Target, the sulfur carrier protein ThiS from Paenibacillus: MQQLTINGKFMDIPEEVHTVQHLLEWLQMSNRIVIVEHNEQIVMKTEHVDKRIQHGDKIEIVHFVGGG

Starting design, an 84-residue minibinder: SIRAIKAELERYLDAGDFEGVYRALEELAAELEEERRSLRQEREESPEEEEEEREIEEEIENAEYYRKKYQRIIERRAARRRRQ

This is the structural model for those sequences.
């Protein structure tokens, strides 16, 4: 397990989660309208599959509820 | 409407269109402010209504926060083009 800070809370994440896209899938948020910050930098959706994460990273995930 | 604005936001996010995301977030914040105002006028306070208002306020805060973040991205990209 690796530990991230997600939305201000510590979470233990499987080590096979390597990218922002993998993280969103593991959290069951891959089909939602989201904005993601990785260590205070915005990660655009086109970057989700390539943005690597590692132990100690700070992630913010904000989704916009009620989008069609 | 808020639903239509969120659909636009999703399209701009998918396309990597920073200016579009900025505009959609601006519109979203404005429409959510209007919804919050309407909620206050028409509802008695109850635990359910307080939670709904808090959720709207949180969404407004997120839209404004990210609108400003995207604005900085747009400005940084413009500055890089001037150096070329």
């Amino acid at each position: 397990m690796q530990q991230l800070t997600i939305n201000g809370k510590f979470m233990d994440i499987p080590e096979e989660v390597h990218t922002v896209q993998h993280l969103l899938e593991w959290l069951q948020m891959s089909n939602r309208i989201v904005i993601v910050e990785h260590n205070e930098q915005i990660v655009m959706k086109t970057e989700h599959v390539d943005k690597r994460i590692q132990h100690g990273d700070k992630i913010e995930i904000v989704h916009f509820v009620g989008g069609g | 409407s808020i639903r239509a604005i969120k659909a636009e936001l999703e399209r701009y996010l998918d396309a990597g269109d920073f200016e579009g995301v900025y505009r959609a977030l601006e519109e979203l914040a404005a429409e959510l402010e209007e919804e919050r105002r309407s909620l206050r006028q028409e509802r008695e306070e109850s635990p359910e209504e307080e939670e709904e208002e808090r959720e709207i306020e949180e969404e407004i805060e997120n839209a404004e926060y990210y609108r400003k973040k995207y604005q900085r991205i747009i400005e940084r990209r413009a500055a890089r083009r001037r150096r070329q």

The site on ThiS is a largely hydrophobic surface formed by Ile35 and Val62 on strands and Ile33, Ile42, Met44 and Phe64 in loops. It also takes in the charged Glu37 and Lys45 and the start of the glycine-rich C-terminal tail. The binder's first helix meets target Ile33, Ile35, Lys45, Phe64 and Val65, its second reaches Met44 and Phe64, and its third covers Ile35, Glu37, Ile42, Met44 and Val62.

All structures and binding effects here are computed, not measured, and may be mistaken. Each mutant is made from and compared with the reference, the best design up to that point.

## Mutant 1: Glu59 to Phe

Binder Glu59, in the third helix, only grazes target Phe64 and Val65. Changing it to Phe gives a poorer predicted binder, and the starting design remains the reference. The mutant cannot be placed reliably on the target, so no contacts are available to explain the loss.

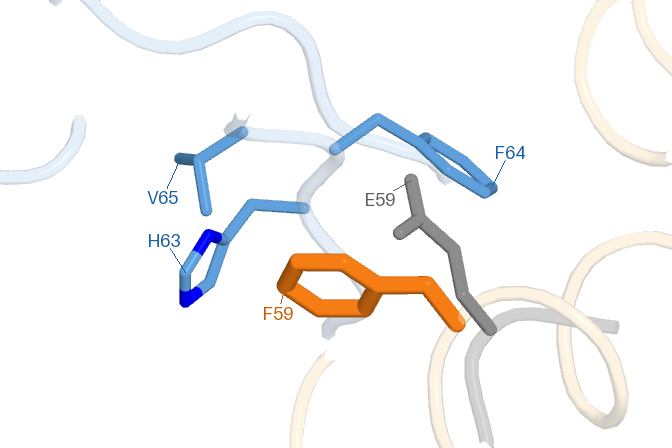
Binder Glu59 to Phe beside target His63, Phe64 and Val65, with the old side chain in gray, the new one in orange and target residues in blue. These views use one predicted model apiece and draw its polar contacts as dashes; the text follows the consensus of the predictions, so the two can differ.

## Mutant 2: Arg3 to Pro

Arg3, near the start of the binder's first helix, has no lasting contact with the target. Its mutation to Pro is computed to be neutral and is not kept. The proline brushes target Gly67 and Gly68, and is probably tolerated because the first turn of a helix does not need the backbone NH that proline lacks.

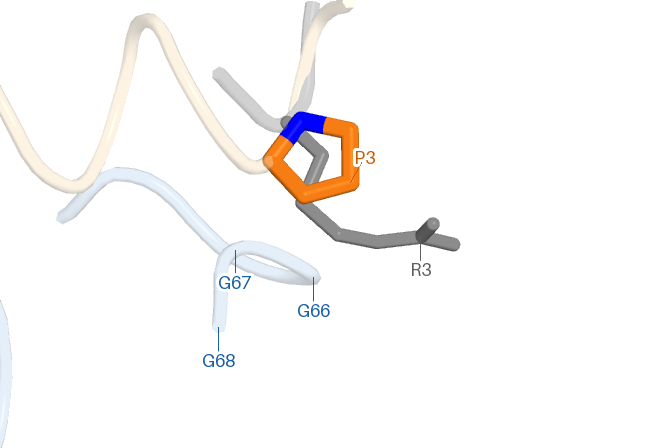
Binder Arg3 to Pro, with target Gly66, Gly67 and Gly68.

## Mutant 3: Gly16 to Leu and Glu59 to Arg

Gly16, in a binder loop, lies at the edge of target Met44, while binder Glu59 skims target Phe64 and Val65. Mutating them to Leu and Arg brings a large predicted loss, and both are dropped. No dependable model of the complex emerges. The loop may need glycine's flexibility, or position 59 may not accept a bulky residue, but the two effects cannot be separated.

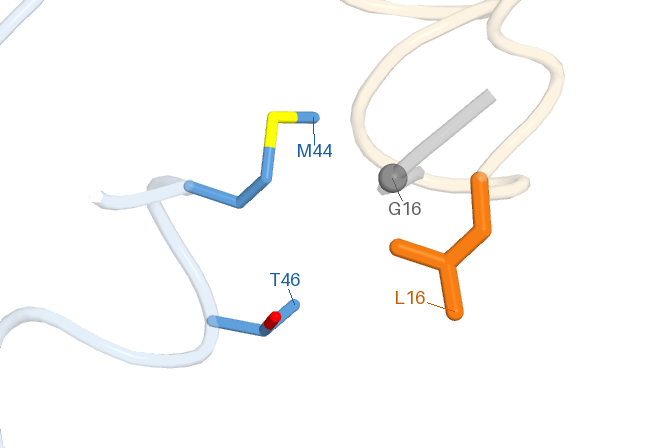
Binder Gly16 to Leu, overlaid on the reference pose, with target Met44 and Thr46.

## Mutant 4: Glu59 to Asp and Tyr66 to Gln

This mutant shortens the loosely engaged binder Glu59 and replaces Tyr66, also in the third helix, which rests against target Ile35, Glu37, Ile42 and Val62 and hydrogen bonds to Glu37. The pair is expected to hurt binding and is not adopted.

Asp59 meets target Phe64 and Val65 and hydrogen bonds to the backbone of Val65 and Gly66. Gln66 keeps the bond to target Glu37 but no longer reaches Ile42. Reduced hydrophobic cover is a possible cause, although this mutant alone cannot assign it.

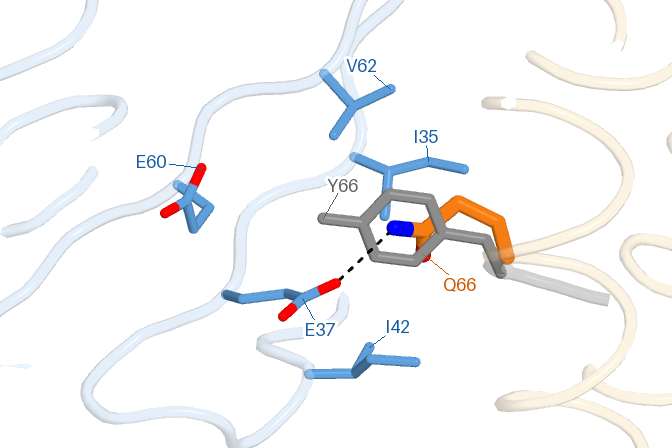
Binder Tyr66 to Gln among target Ile35, Glu37, Ile42, Glu60 and Val62.

## Mutant 5: Glu59 to Asp

Binder Glu59, in marginal contact with target Phe64 and Val65, now changes to Asp alone. The result is a better predicted binder and the new reference.

Asp59 sits against target Phe64 and hydrogen bonds to the backbone of Val65 and Gly66. Binder Lys6 shifts its hydrogen bonding from the backbone of target Val65 to that of Phe64 and Gly66, and binder Glu55 meets Val65. The shorter side chain seems to hold its carboxylate where the tail's NH groups can reach it. This also points to Gln66 as the source of the previous loss.

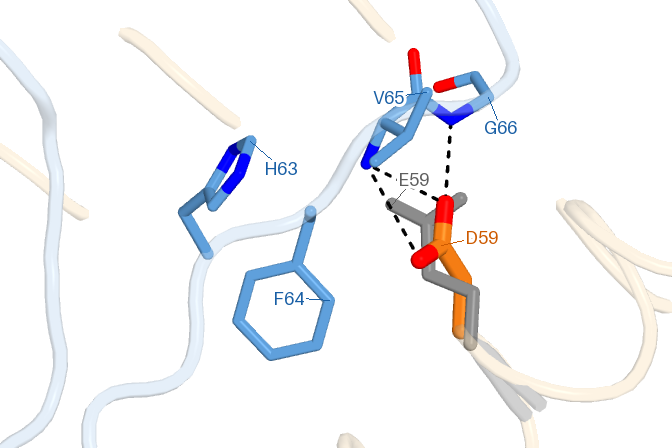
Binder Glu59 to Asp, with target His63, Phe64, Val65 and Gly66.

## Mutant 6: Asn62 to Gly

Asn62, in the binder's third helix, lies against target Val62 and Phe64. Removing its side chain is computed to be unfavorable, so Asn stays. Gly62 retains only a faint contact with target Phe64. The mutation probably leaves a gap at the interface, and glycine may also destabilize the helix.

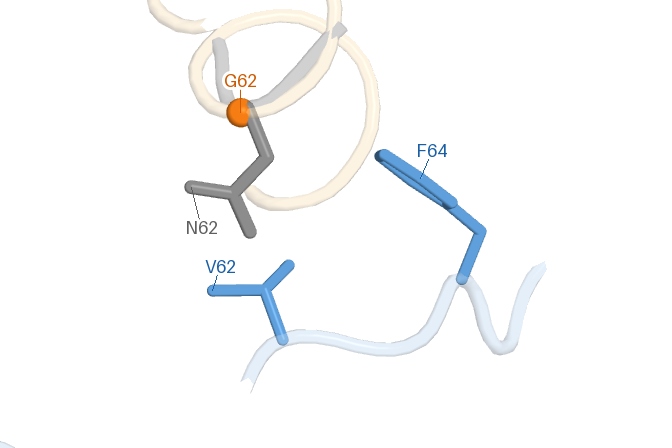
Binder Asn62 to Gly beside target Val62 and Phe64.

## Mutant 7: Tyr70 to Phe

Binder Tyr70, a helical turn beyond Tyr66, contacts target Ile42 and Met44. Its mutation to Phe is a predicted gain and is carried forward. The ring keeps both partners, and binder Leu13 now also reaches target Met44. This nonpolar patch likely suits a ring without a hydroxyl, which is costly to bury when it has no hydrogen bond partner.

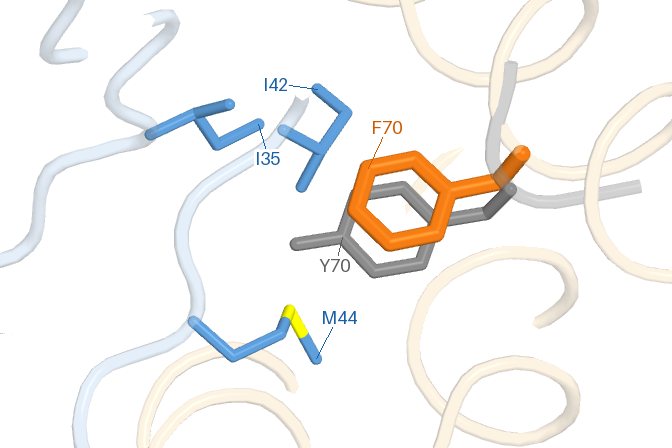
Binder Tyr70 to Phe, with target Ile35, Ile42 and Met44.

## Mutant 8: Leu13 to Phe and Tyr66 to Leu

Leu13, in the binder's first helix, touches target Ile35 and Met44, and binder Tyr66 spans target Ile35, Glu37, Ile42 and Val62. The double mutant is a far poorer predicted binder and is discarded.

Phe13 adds contact with target Ile42, while Leu66 gives up Glu37 and Ile42 and picks up Phe64. Binder Leu9 and Glu10 lose target Ile33. The larger Phe13 may displace the first helix, and Leu66 may be too short for its site, but neither is tested alone.

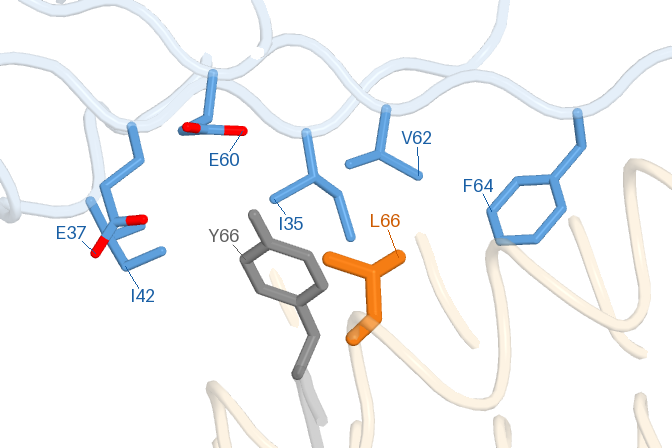
Binder Tyr66 to Leu among target Ile35, Glu37, Ile42, Val62 and Phe64.

## Mutant 9: Arg37 to Ala

Arg37, in the binder's second helix, makes no consistent target contact. Predicted binding is essentially unchanged with Ala, and the reference stands. Alanine makes no steady contact either, as fits a position outside the interface.

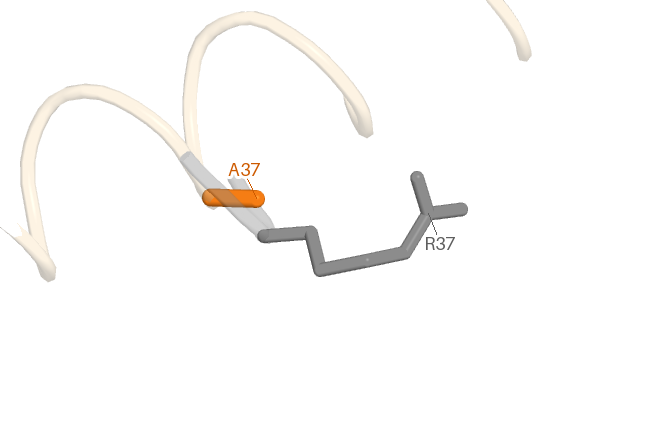
Binder Arg37 to Ala, with no target residue near enough to show.

## Mutant 10: Asp14 to Ser and Tyr65 to Asn

Binder Asp14, in the first helix, forms a salt bridge with target Lys45, and binder Tyr65, in the third, grazes target Glu37. Together the mutations are expected to help, and both enter the reference.

Ser14 only skims target Lys45 and Thr46, and Asn65 has no stable partner. Target Lys45 instead pairs with binder Glu10 and forms a backbone-to-backbone hydrogen bond with binder Leu13, while binder Lys69 releases target Glu40 and Ile42. A smaller residue at 14 may let the target loop approach more closely, though either mutation could be responsible.

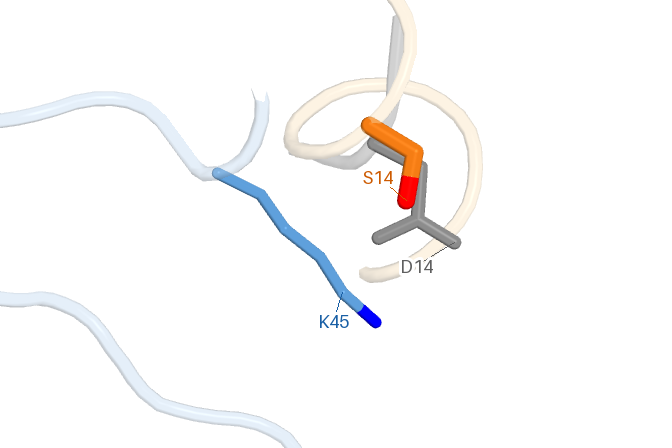
Binder Asp14 to Ser beside target Lys45.

## Mutant 11: Tyr66 to Met

Binder Tyr66 covers target Ile35, Ile42 and Val62 and hydrogen bonds to Glu37. Met is computed to bind about equally well, and Tyr is retained. Met66 loses target Glu37 but keeps the hydrophobic partners, and binder Phe70 gains target Ile35. Since Gln kept the hydrogen bond yet fared worse, nonpolar reach appears to matter more here.

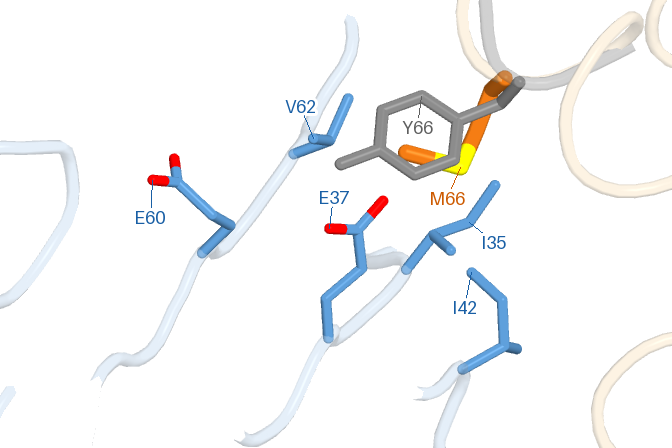
Binder Tyr66 to Met among target Ile35, Glu37, Ile42, Glu60 and Val62.

## Mutant 12: Lys6 to Tyr and Glu64 to Gln

Binder Lys6, in the first helix, touches target Phe64 and hydrogen bonds to the backbone of Phe64, Gly66 and Gly68. Binder Glu64, in the third helix, has no regular target partner. The combination is computed to be favorable and becomes the reference.

Tyr6 lies across target Ile33, Phe64, Gly66 and Gly67, while Gln64 remains unengaged. The lysine's hydrogen bonds disappear, as does the salt bridge from binder Glu10 to target Lys45. A flat ring against the glycine-rich tail plausibly outweighs these losses, although its effect is not isolated from that of Gln64.

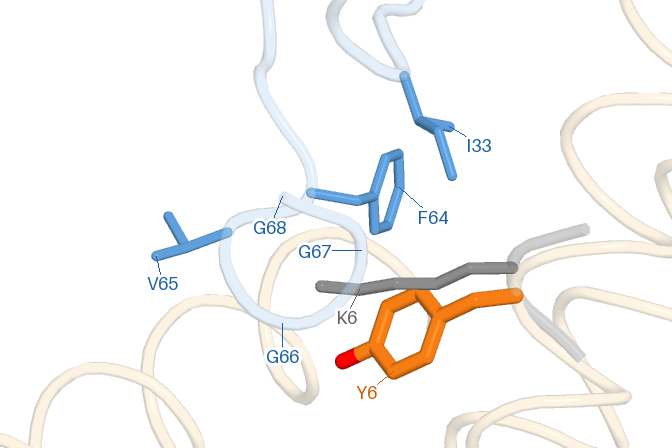
Binder Lys6 to Tyr, with target Ile33 and Phe64 through Gly68.

## Mutant 13: Phe70 to Trp

Binder Phe70 rests on target Ile42 and Met44. Enlarging it to Trp is expected to hurt binding greatly, and Phe stays. Trp70 keeps both partners and adds target Ile35, so the contacts do not explain the loss. The indole may be too bulky or may bury its polar NH unfavorably.

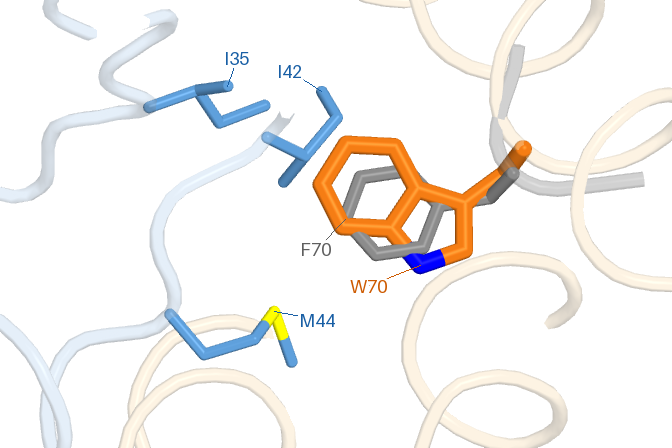
Binder Phe70 to Trp, with target Ile35, Ile42 and Met44.

## Mutant 14: Glu34 to Arg and Tyr66 to Ala

Binder Glu34, in the second helix, has no persistent target contact, whereas binder Tyr66 engages target Ile35, Glu37, Ile42 and Val62. The predicted loss is large, and neither mutation is kept. Arg34 finds no steady partner, and Ala66 scarcely reaches target Ile35. Despite new contacts elsewhere, the space left by the ring is the likelier cause, though the charge reversal may contribute.

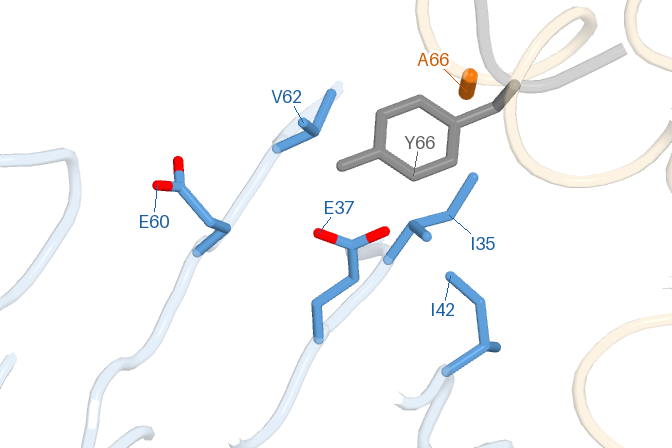
Binder Tyr66 to Ala among target Ile35, Glu37, Ile42, Glu60 and Val62.

## Mutant 15: Phe70 to Leu

Binder Phe70, against target Ile42 and Met44, changes to the smaller Leu. This mutant is a much poorer predicted binder and is set aside. Leu70 only brushes target Ile42, and both it and binder Leu13 lose Met44. Binder Tyr6 also loses target Phe64. Leucine seems unable to fill the space that the ring occupies.

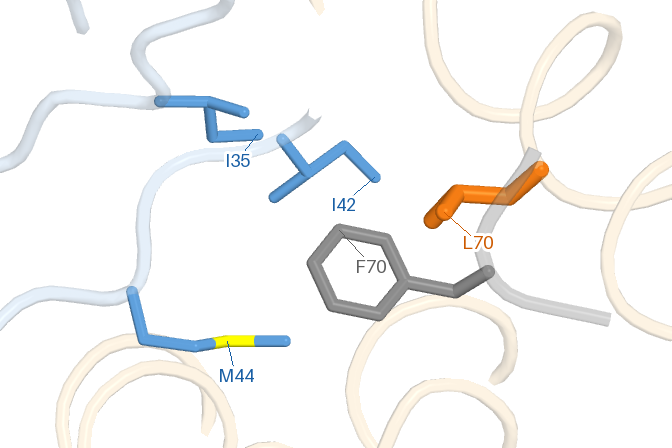
Binder Phe70 to Leu, with target Ile35, Ile42 and Met44.

## Mutant 16: Glu55 to Gln and Phe70 to Leu

In the binder's third helix, Glu55 contacts target Val65, and Phe70 contacts target Ile42 and Met44. Mutating both is computed to be strongly unfavorable, leaving the reference unchanged. Gln55 still meets target Val65, but Leu70 holds only Ile42, which binder Tyr66 no longer touches. Given the previous mutant, Leu70 probably accounts for the loss, and Gln55 does not rescue it.

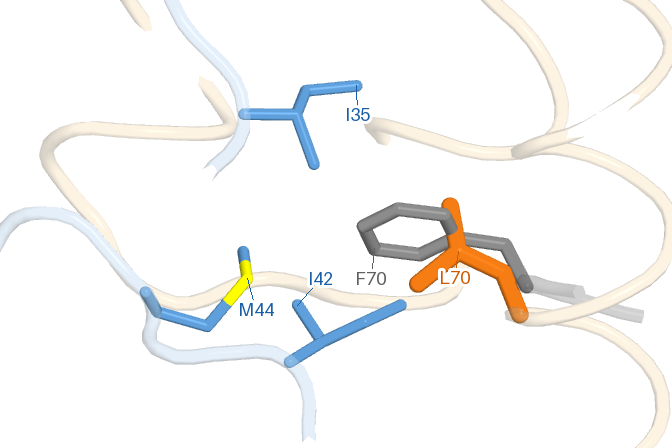
Binder Phe70 to Leu in the double mutant, beside target Ile35, Ile42 and Met44.

## The final design and what the predictions favor

The best design is mutant 12, a far better predicted binder than the start, with a confidently modelled interface. It carries Lys6 to Tyr, Asp14 to Ser, Glu59 to Asp, Glu64 to Gln, Tyr65 to Asn and Tyr70 to Phe.

Final sequence: SIRAIYAELERYLSAGDFEGVYRALEELAAELEEERRSLRQEREESPEEEEEEREIEEDIENAQNYRKKFQRIIERRAARRRRQ

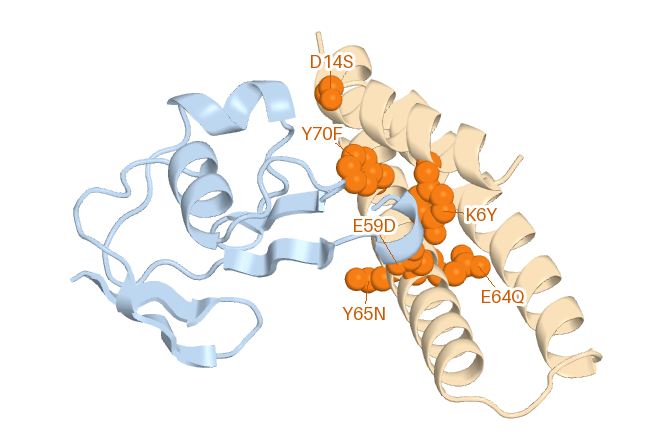
The final complex, with the target in pale blue, the binder in pale orange and side chains that differ from the start as orange spheres.

The predictions favor closely fitted hydrophobic cover of ThiS, together with hydrogen bonds to the backbone of its tail. At binder position 70, Phe suits target Ile42 and Met44 better than Tyr and far better than Trp or Leu. Position 66 favors a long, largely nonpolar side chain, Tyr or Met, that spans target Ile35, Ile42 and Val62. Position 59 favors the short carboxylate of Asp, and Asn is preferred to Gly at 62.

Tyr at binder position 6, against the tail, and Ser at 14, near target Lys45, are also favored, though each is tested only alongside another mutation. Binder Leu9, Leu13, Phe18, Leu25 and Leu28 supply further hydrophobic contact in the model, while the mutations at positions 3 and 37 make little difference.

The predictions argue against bulky residues at 59, glycine at 62, short or strongly polar side chains at 66, and enlarging or removing the ring at 70. A close fit appears to matter more to this target than added bulk or any single salt bridge.